The target was an acyl carrier protein from Actinomycetes.

Target sequence: MRAIDYPRVLEEVEACWRDVAPTSAMTLAPHDNLFEGGADSFTFIRLVRSVEAACEVTLPLLEVFEDPQLATIARCVIEARRR

Starting minibinder sequence: MSELKKAVLEYIEKLKKKVKERGGENSEIAIKILDALEKGLEKTDDEDMIEELEPFLNKLVEQIKEAQ

Structure prediction before any mutation:
Amino acid sequence: MRAIDYPRVLEEVEACWRDVAPTSAMTLAPHDNLFEGGADSFTFIRLVRSVEAACEVTLPLLEVFEDPQLATIARCVIEARRR
Amino acid sequence: MSELKKAVLEYIEKLKKKVKERGGENSEIAIKILDALEKGLEKTDDEDMIEELEPFLNKLVEQIKEAQ
């Protein structure tokens, strides 16, 4: 994984979170749990769809849900692109 | 409750049964996802939101099959 890819991808994922997050949601640090930060299950679905569209990848749903963090989603995007 | 909501709730319950019968490492995570979706679905009557769940569930099913 190239070091410069992660910050750029994380910025894209963070933008997606801002687009789908409820008004009451907090700004998330990369390793914050999405559900503790204000996401419900529907927010999670929308975040996944938004990231998949923006980054043109298919996310591994089981892995992302097991560790629901913006950082995890960013890593998954990078791994999906390297295929 | 709408017919769409009832149909999607039934779909979730069928998936939970299938995941439990198969067992395996990913079954606990899959059940947690399905439970979270079910709880979210129970709280909404917005048909547009409910329509977003079905394609997500189809994708989840495909990935569960691939993980074996």

All structures and binding effects described here were computed, not measured.

The first mutant carried Lys59Arg, in the binder's third helix, where the lysine formed a salt bridge with target Glu52 and lay against target Leu61. The mutation was predicted to leave the binder holding the target less tightly, so the starting design remained the incumbent, the best design so far. Arginine kept both interactions, while target Leu62 lost contact with binder Ile29 and gained it with binder Ile64. These contacts did not clearly explain the decline, but conserving the charge was evidently not enough.

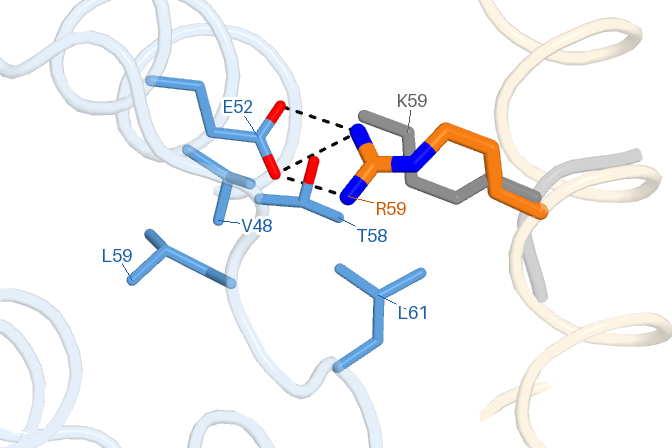
Lys59Arg near target Glu52 and Leu61, with the old side chain in gray, the new one in orange and target residues in blue. In every panel, a dashed line is a polar contact in that particular model; some don't hold up in repeat predictions, and the text doesn't count them.

Phe56Val changed a third-helix residue whose ring rested on target Phe44, Ile45 and Leu61. In the model, this made for a far worse binder, and it was discarded. Valine reached only Ile45, and binder Leu60 also lost its contact with target Leu61. A small, branched side chain probably could not span the hydrophobic patch that the ring had covered.

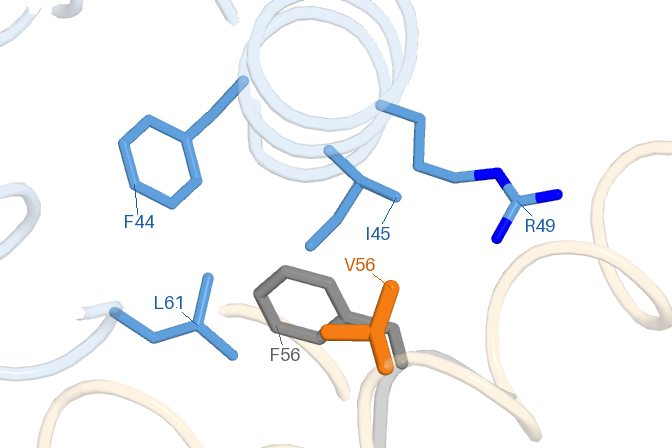
Phe56Val with target Phe44, Ile45 and Leu61.

Lys59Met put an uncharged chain of similar length in place of the lysine that paired with target Glu52 and touched Leu61. Predicted recognition of the target was poorer in this mutant, and the lysine stayed. Methionine touched both target residues but could not form the salt bridge, and binder Leu60 came away from target Leu62. Either loss may have contributed.

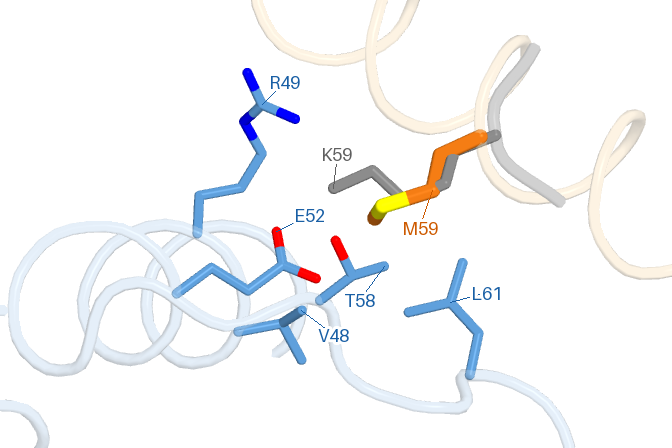
Lys59Met with target Glu52, Thr58 and Leu61.

Lys59Leu exchanged the same lysine, the partner of target Glu52 and Leu61, for a branched hydrophobic residue. The resulting binder was expected to bind less tightly and was not kept. Leucine met target Thr58 and Leu61 but made no contact with target Glu52, and a separate salt bridge, from the binder's own Glu52 to target Arg49, also disappeared. The new packing apparently did not repay the lost charge pairs.

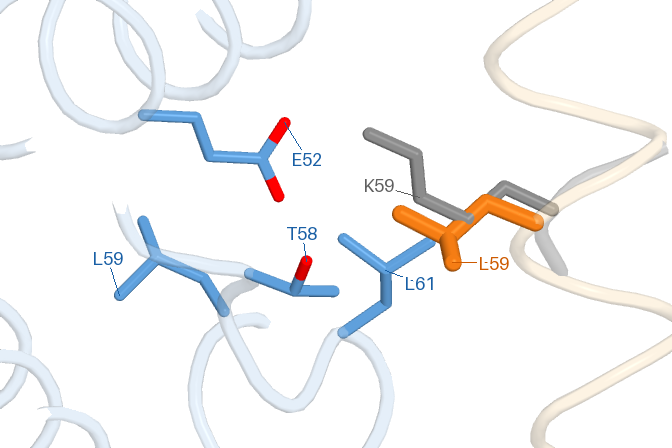
Lys59Leu with target Glu52, Thr58, Leu59 and Leu61.

One position along, Leu60Val shortened a binder side chain that sat against target Leu61 and Leu62. The computed result was a worse binder, leaving the incumbent in place. Valine only grazed Leu61 and no longer reached Leu62. Binder Phe56 picked up target Val48 and binder Ile64 picked up target Leu62, but these gains seemingly could not replace direct coverage of the two leucines.

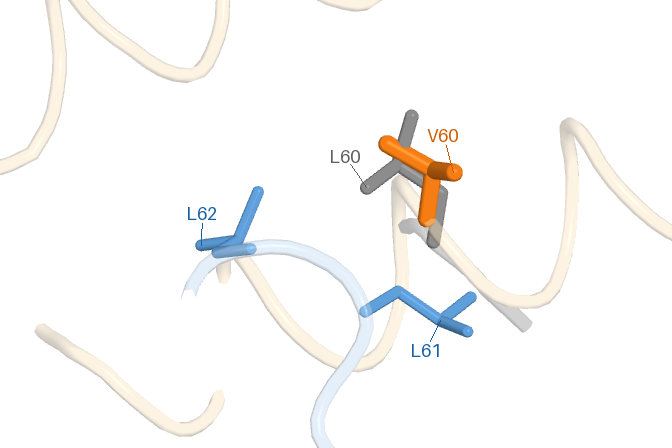
Leu60Val beside target Leu61 and Leu62.

Met49Lys introduced a positive charge early in the binder's third helix, where methionine touched target Phe42. In this mutant, modelled recognition of the target was better, and it became the incumbent. Lysine also lay against Phe42, so the contacts alone did not explain the gain. One possibility is that its hydrocarbon stem preserved the packing while its charged tip suited a partly exposed site.

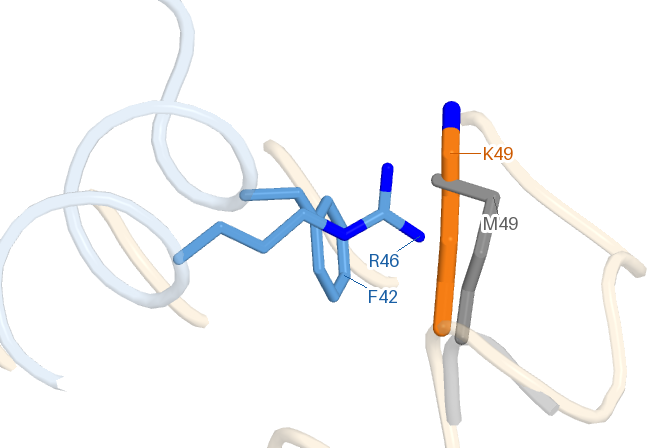
Met49Lys with target Phe42 and Arg46.

On this new background, Ala67Met lengthened a residue near the binder's C-terminus that had no consistent contact with the target. The prediction had the mutant binding about as tightly as before, and it was not adopted. Methionine did reach target Leu62, but a peripheral contact may have been worth little more than the cost of ordering a flexible side chain.

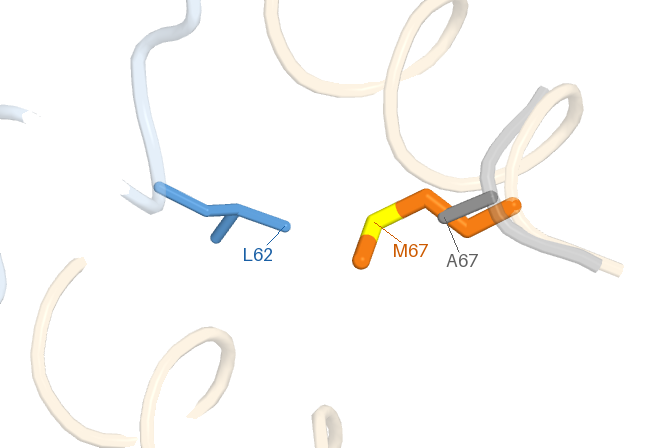
Ala67Met beside target Leu62.

Ala30Val enlarged a residue in the binder's second helix that only brushed target Leu62. By calculation, it made for an essentially unchanged binder, so alanine was retained. Valine settled against Leu62, and binder Lys59 added packing with target Glu52, but binder Leu60 lost its own contact with Leu62. The mutation appeared to trade one contact for another.

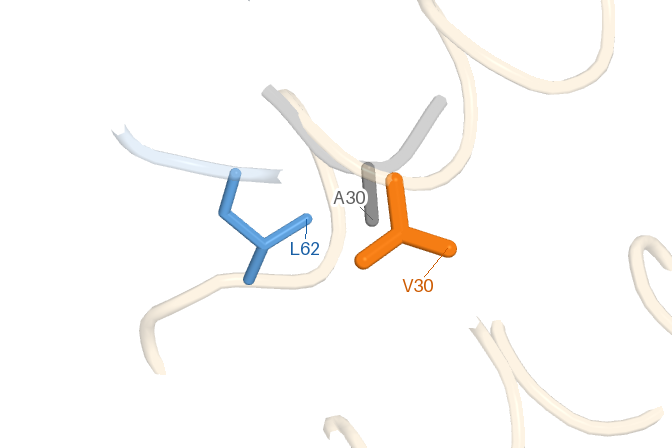
Ala30Val beside target Leu62.

Phe56Leu placed an aliphatic side chain where the binder's aromatic ring covered target Phe44, Ile45 and Leu61. Predicted recognition was far poorer, and the mutant was dropped. It could not be placed reliably on the target, so there were no new contacts to interpret. Together with the valine result, this suggested that hydrophobicity alone was insufficient and that the site favored the size and flat shape of phenylalanine.

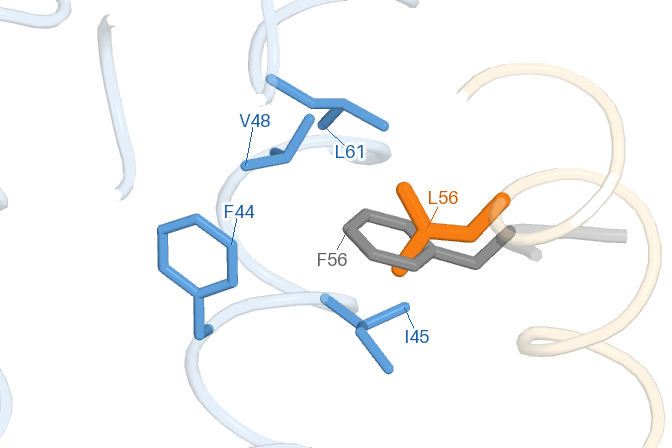
Phe56Leu with target Phe44, Ile45, Val48 and Leu61.

Lys59Pro substituted proline for the third-helix lysine that contacted target Glu52 and Leu61. This was predicted to leave the binder bound much less tightly, and the incumbent stood. No trustworthy arrangement of the complex emerged. Proline lacks the backbone amide hydrogen that a helix uses for hydrogen bonding, so besides removing the charge it probably distorted the segment carrying binder Phe56 and Leu60.

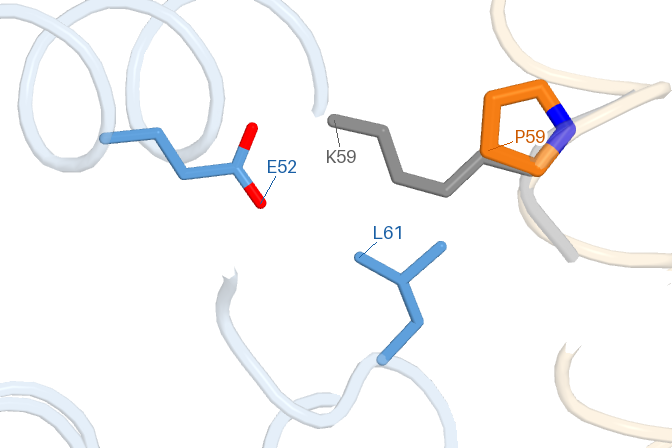
Lys59Pro with target Glu52 and Leu61.

Lys59Met was then tried with Met49Lys present, again replacing the lysine that bridged to target Glu52 and leaned on Leu61. It made for a worse binder in the model and was set aside. As before, methionine touched both residues without a salt bridge, and binder Leu60 lost target Leu62. A new contact between binder Phe56 and target Val48 did not appear to compensate, and the preference for lysine held on both backgrounds.

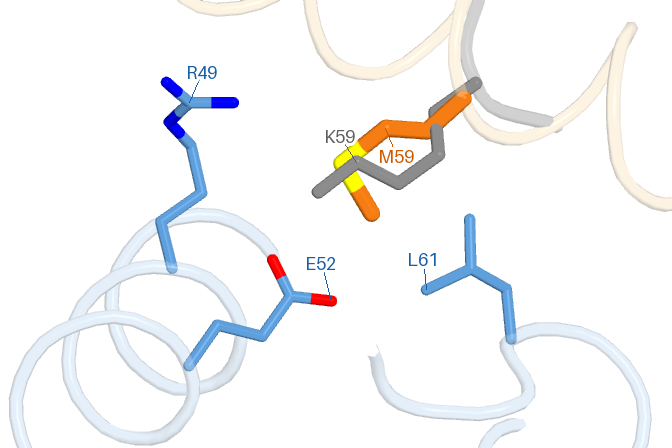
Lys59Met with target Arg49, Glu52 and Leu61.

Ala36Gly removed the methyl group from a second-helix residue that touched target Phe65 and made a backbone hydrogen bond to target Ser41. Computed recognition was poorer in this mutant, so alanine stayed. The hydrogen bond survived, but the Phe65 contact did not. Glycine also tends to destabilize helices, so the cost may have come from added flexibility as well as lost packing.

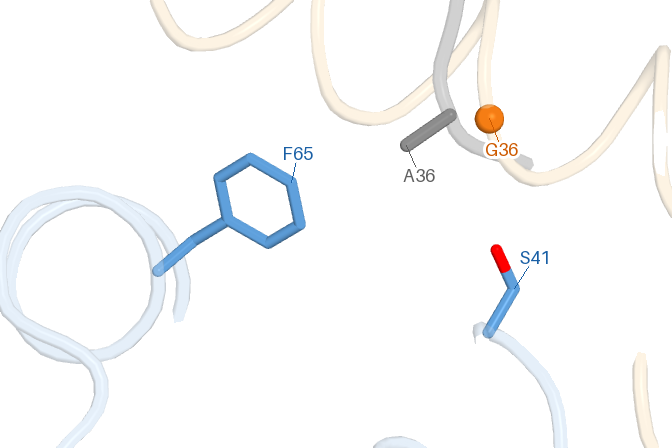
Ala36Gly with target Ser41 and Phe65.

Ile33Trp brought a large aromatic group to a second-helix position that, in the incumbent, rested on target Phe65. The mutant was expected to bind far less tightly and was rejected. Tryptophan touched target Phe35 as well as Phe65, but its neighbors changed partners: binder Phe56 gave up target Phe44 for Phe65, binder Ala36 lost Phe65, and binder Ile29 lost target Leu62. The bulky indole probably disrupted the packing around it.

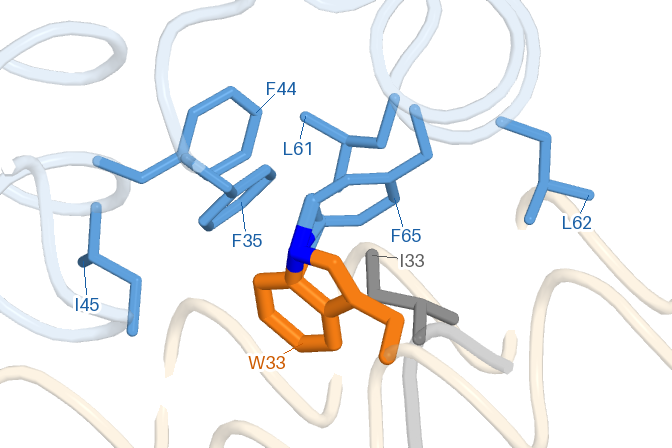
Ile33Trp among target Phe35, Phe44, Leu62 and Phe65.

Leu53Val trimmed a side chain in the binder's third helix that lay against target Phe42. The prediction was a better binder, and this mutant, which also carried Met49Lys, became the incumbent. Valine maintained the Phe42 contact, and binder Leu41 now reached the same ring. The smaller residue may have let Phe42 settle more snugly between the binder's second and third helices.

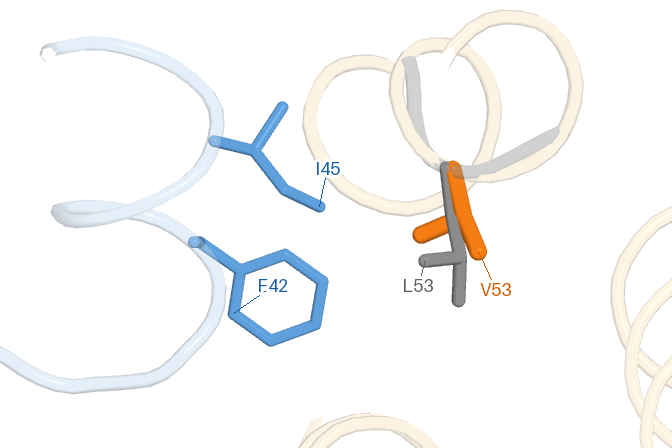
Leu53Val with target Phe42 and Ile45.

Ile33Leu moved the branch point of a binder side chain that, in the new incumbent, touched target Leu62 and Phe65. Modelled recognition improved, and the mutation joined Met49Lys and Leu53Val in the incumbent. Leucine kept Phe65 and exchanged Leu62 for target Phe44, while binder Ala30 came into contact with Leu62. Since leucine and isoleucine are the same size, the gain probably reflected a shape that fitted the two rings without the crowding suspected for tryptophan.

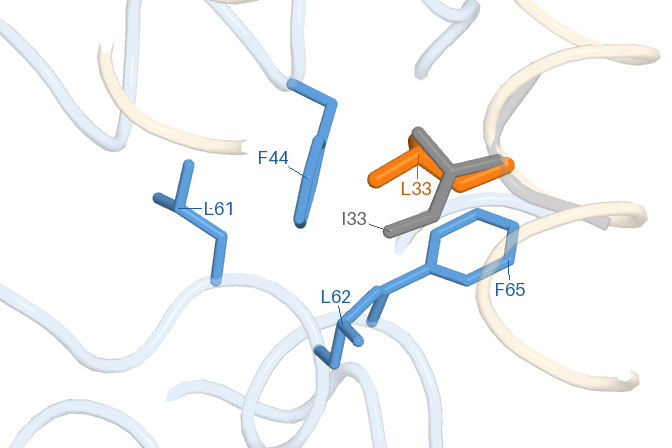
Ile33Leu among target Phe44, Leu61, Leu62 and Phe65.

Glu52Arg reversed the charge of the binder's Glu52, a third-helix residue that lay along target Arg46 and formed a salt bridge with it. The mutation was predicted to loosen binding and was not carried forward. Arginine still touched Arg46, but its positive charge now sat close to both target Arg46 and Arg49. Repulsion was the likely cause.

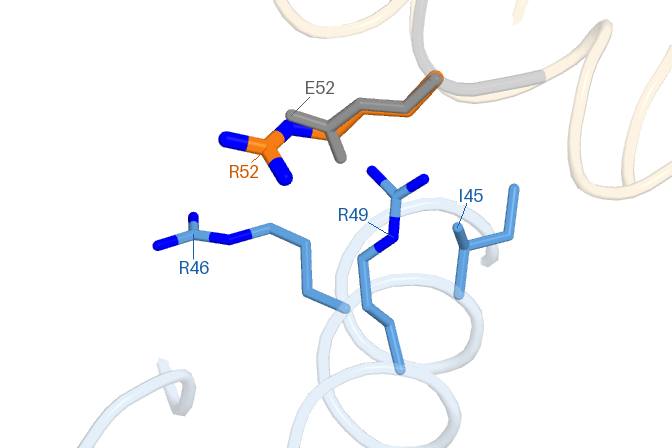
Binder mutation Glu52Arg with target Ile45, Arg46 and Arg49.

Glu52Leu replaced that same binder glutamate, the salt-bridge partner of target Arg46, with a neutral side chain. In the calculation, this made for a binder about as good as the incumbent, which was kept. Leucine lay against target Phe42, Ile45 and Arg46, and this broader packing plausibly offset the missing salt bridge. The position thus seemed to tolerate losing its negative charge better than gaining a positive one.

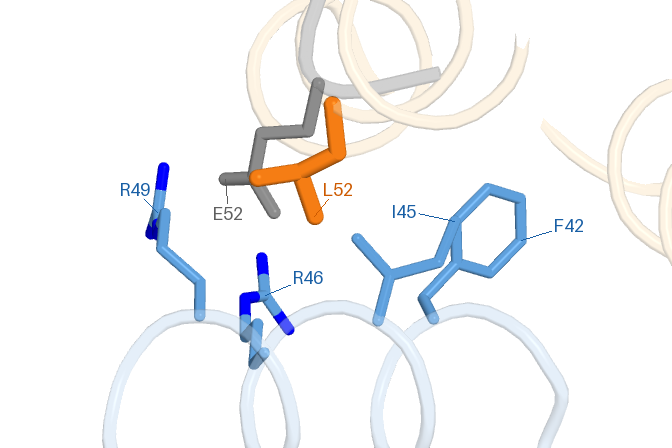
Binder mutation Glu52Leu with target Phe42, Ile45, Arg46 and Arg49.

Gly40Ala added a methyl group in the binder's second helix, where glycine made only glancing contact with target Phe42. Predicted recognition remained intact but no better, and the mutation was not adopted. Alanine made fuller contact with Phe42, though one more methyl perhaps added little around a ring that already had several binder neighbors.

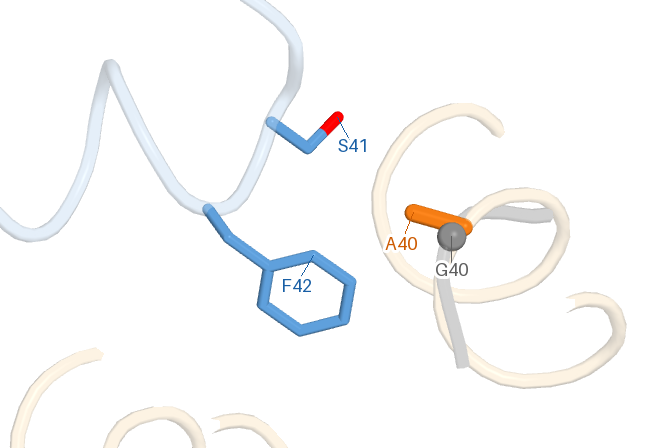
Gly40Ala with target Ser41 and Phe42.

The best design overall combined Ile33Leu, Met49Lys and Leu53Val. It was predicted to bind far better than the starting design, and its interface was modelled with confidence.

Final sequence: MSELKKAVLEYIEKLKKKVKERGGENSEIAIKLLDALEKGLEKTDDEDKIEEVEPFLNKLVEQIKEAQ

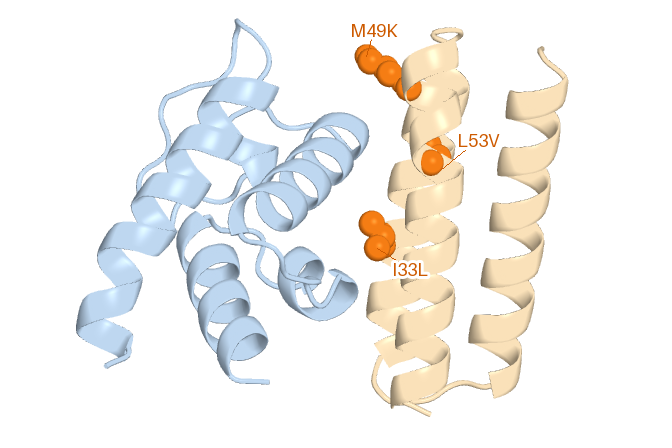
The whole final complex, with the target in pale blue, the binder in pale orange and the side chains of Leu33, Lys49 and Val53 as orange spheres.

Against this target, the predictions favored a closely fitted hydrophobic face on the binder's second and third helices. Binder position 56 called for phenylalanine across target Phe44, Ile45 and Leu61, position 60 for leucine's reach to target Leu61 and Leu62, and position 33 for leucine against target Phe44 and Phe65. Around target Phe42, the preferred binder residues were a compact valine at 53 and lysine at 49.

Polar interactions completed the modelled interface. Binder Lys59, paired with target Glu52, outperformed every replacement tried, including arginine. Binder position 52 accepted either glutamate or leucine beside target Arg46. Binder Ala36 supplied a backbone hydrogen bond to target Ser41, and binder Gln63, which was never varied, hydrogen-bonded to the backbone of target Leu59 and Leu61.

The predictions argued against smaller side chains at binder positions 56 and 60, tryptophan at 33, glycine at 36, proline at 59 and a positive charge at 52. Extra contacts from larger residues at 30, 40 and 67 brought no clear benefit, and all the computed gains came from refining side chains that already touched the target.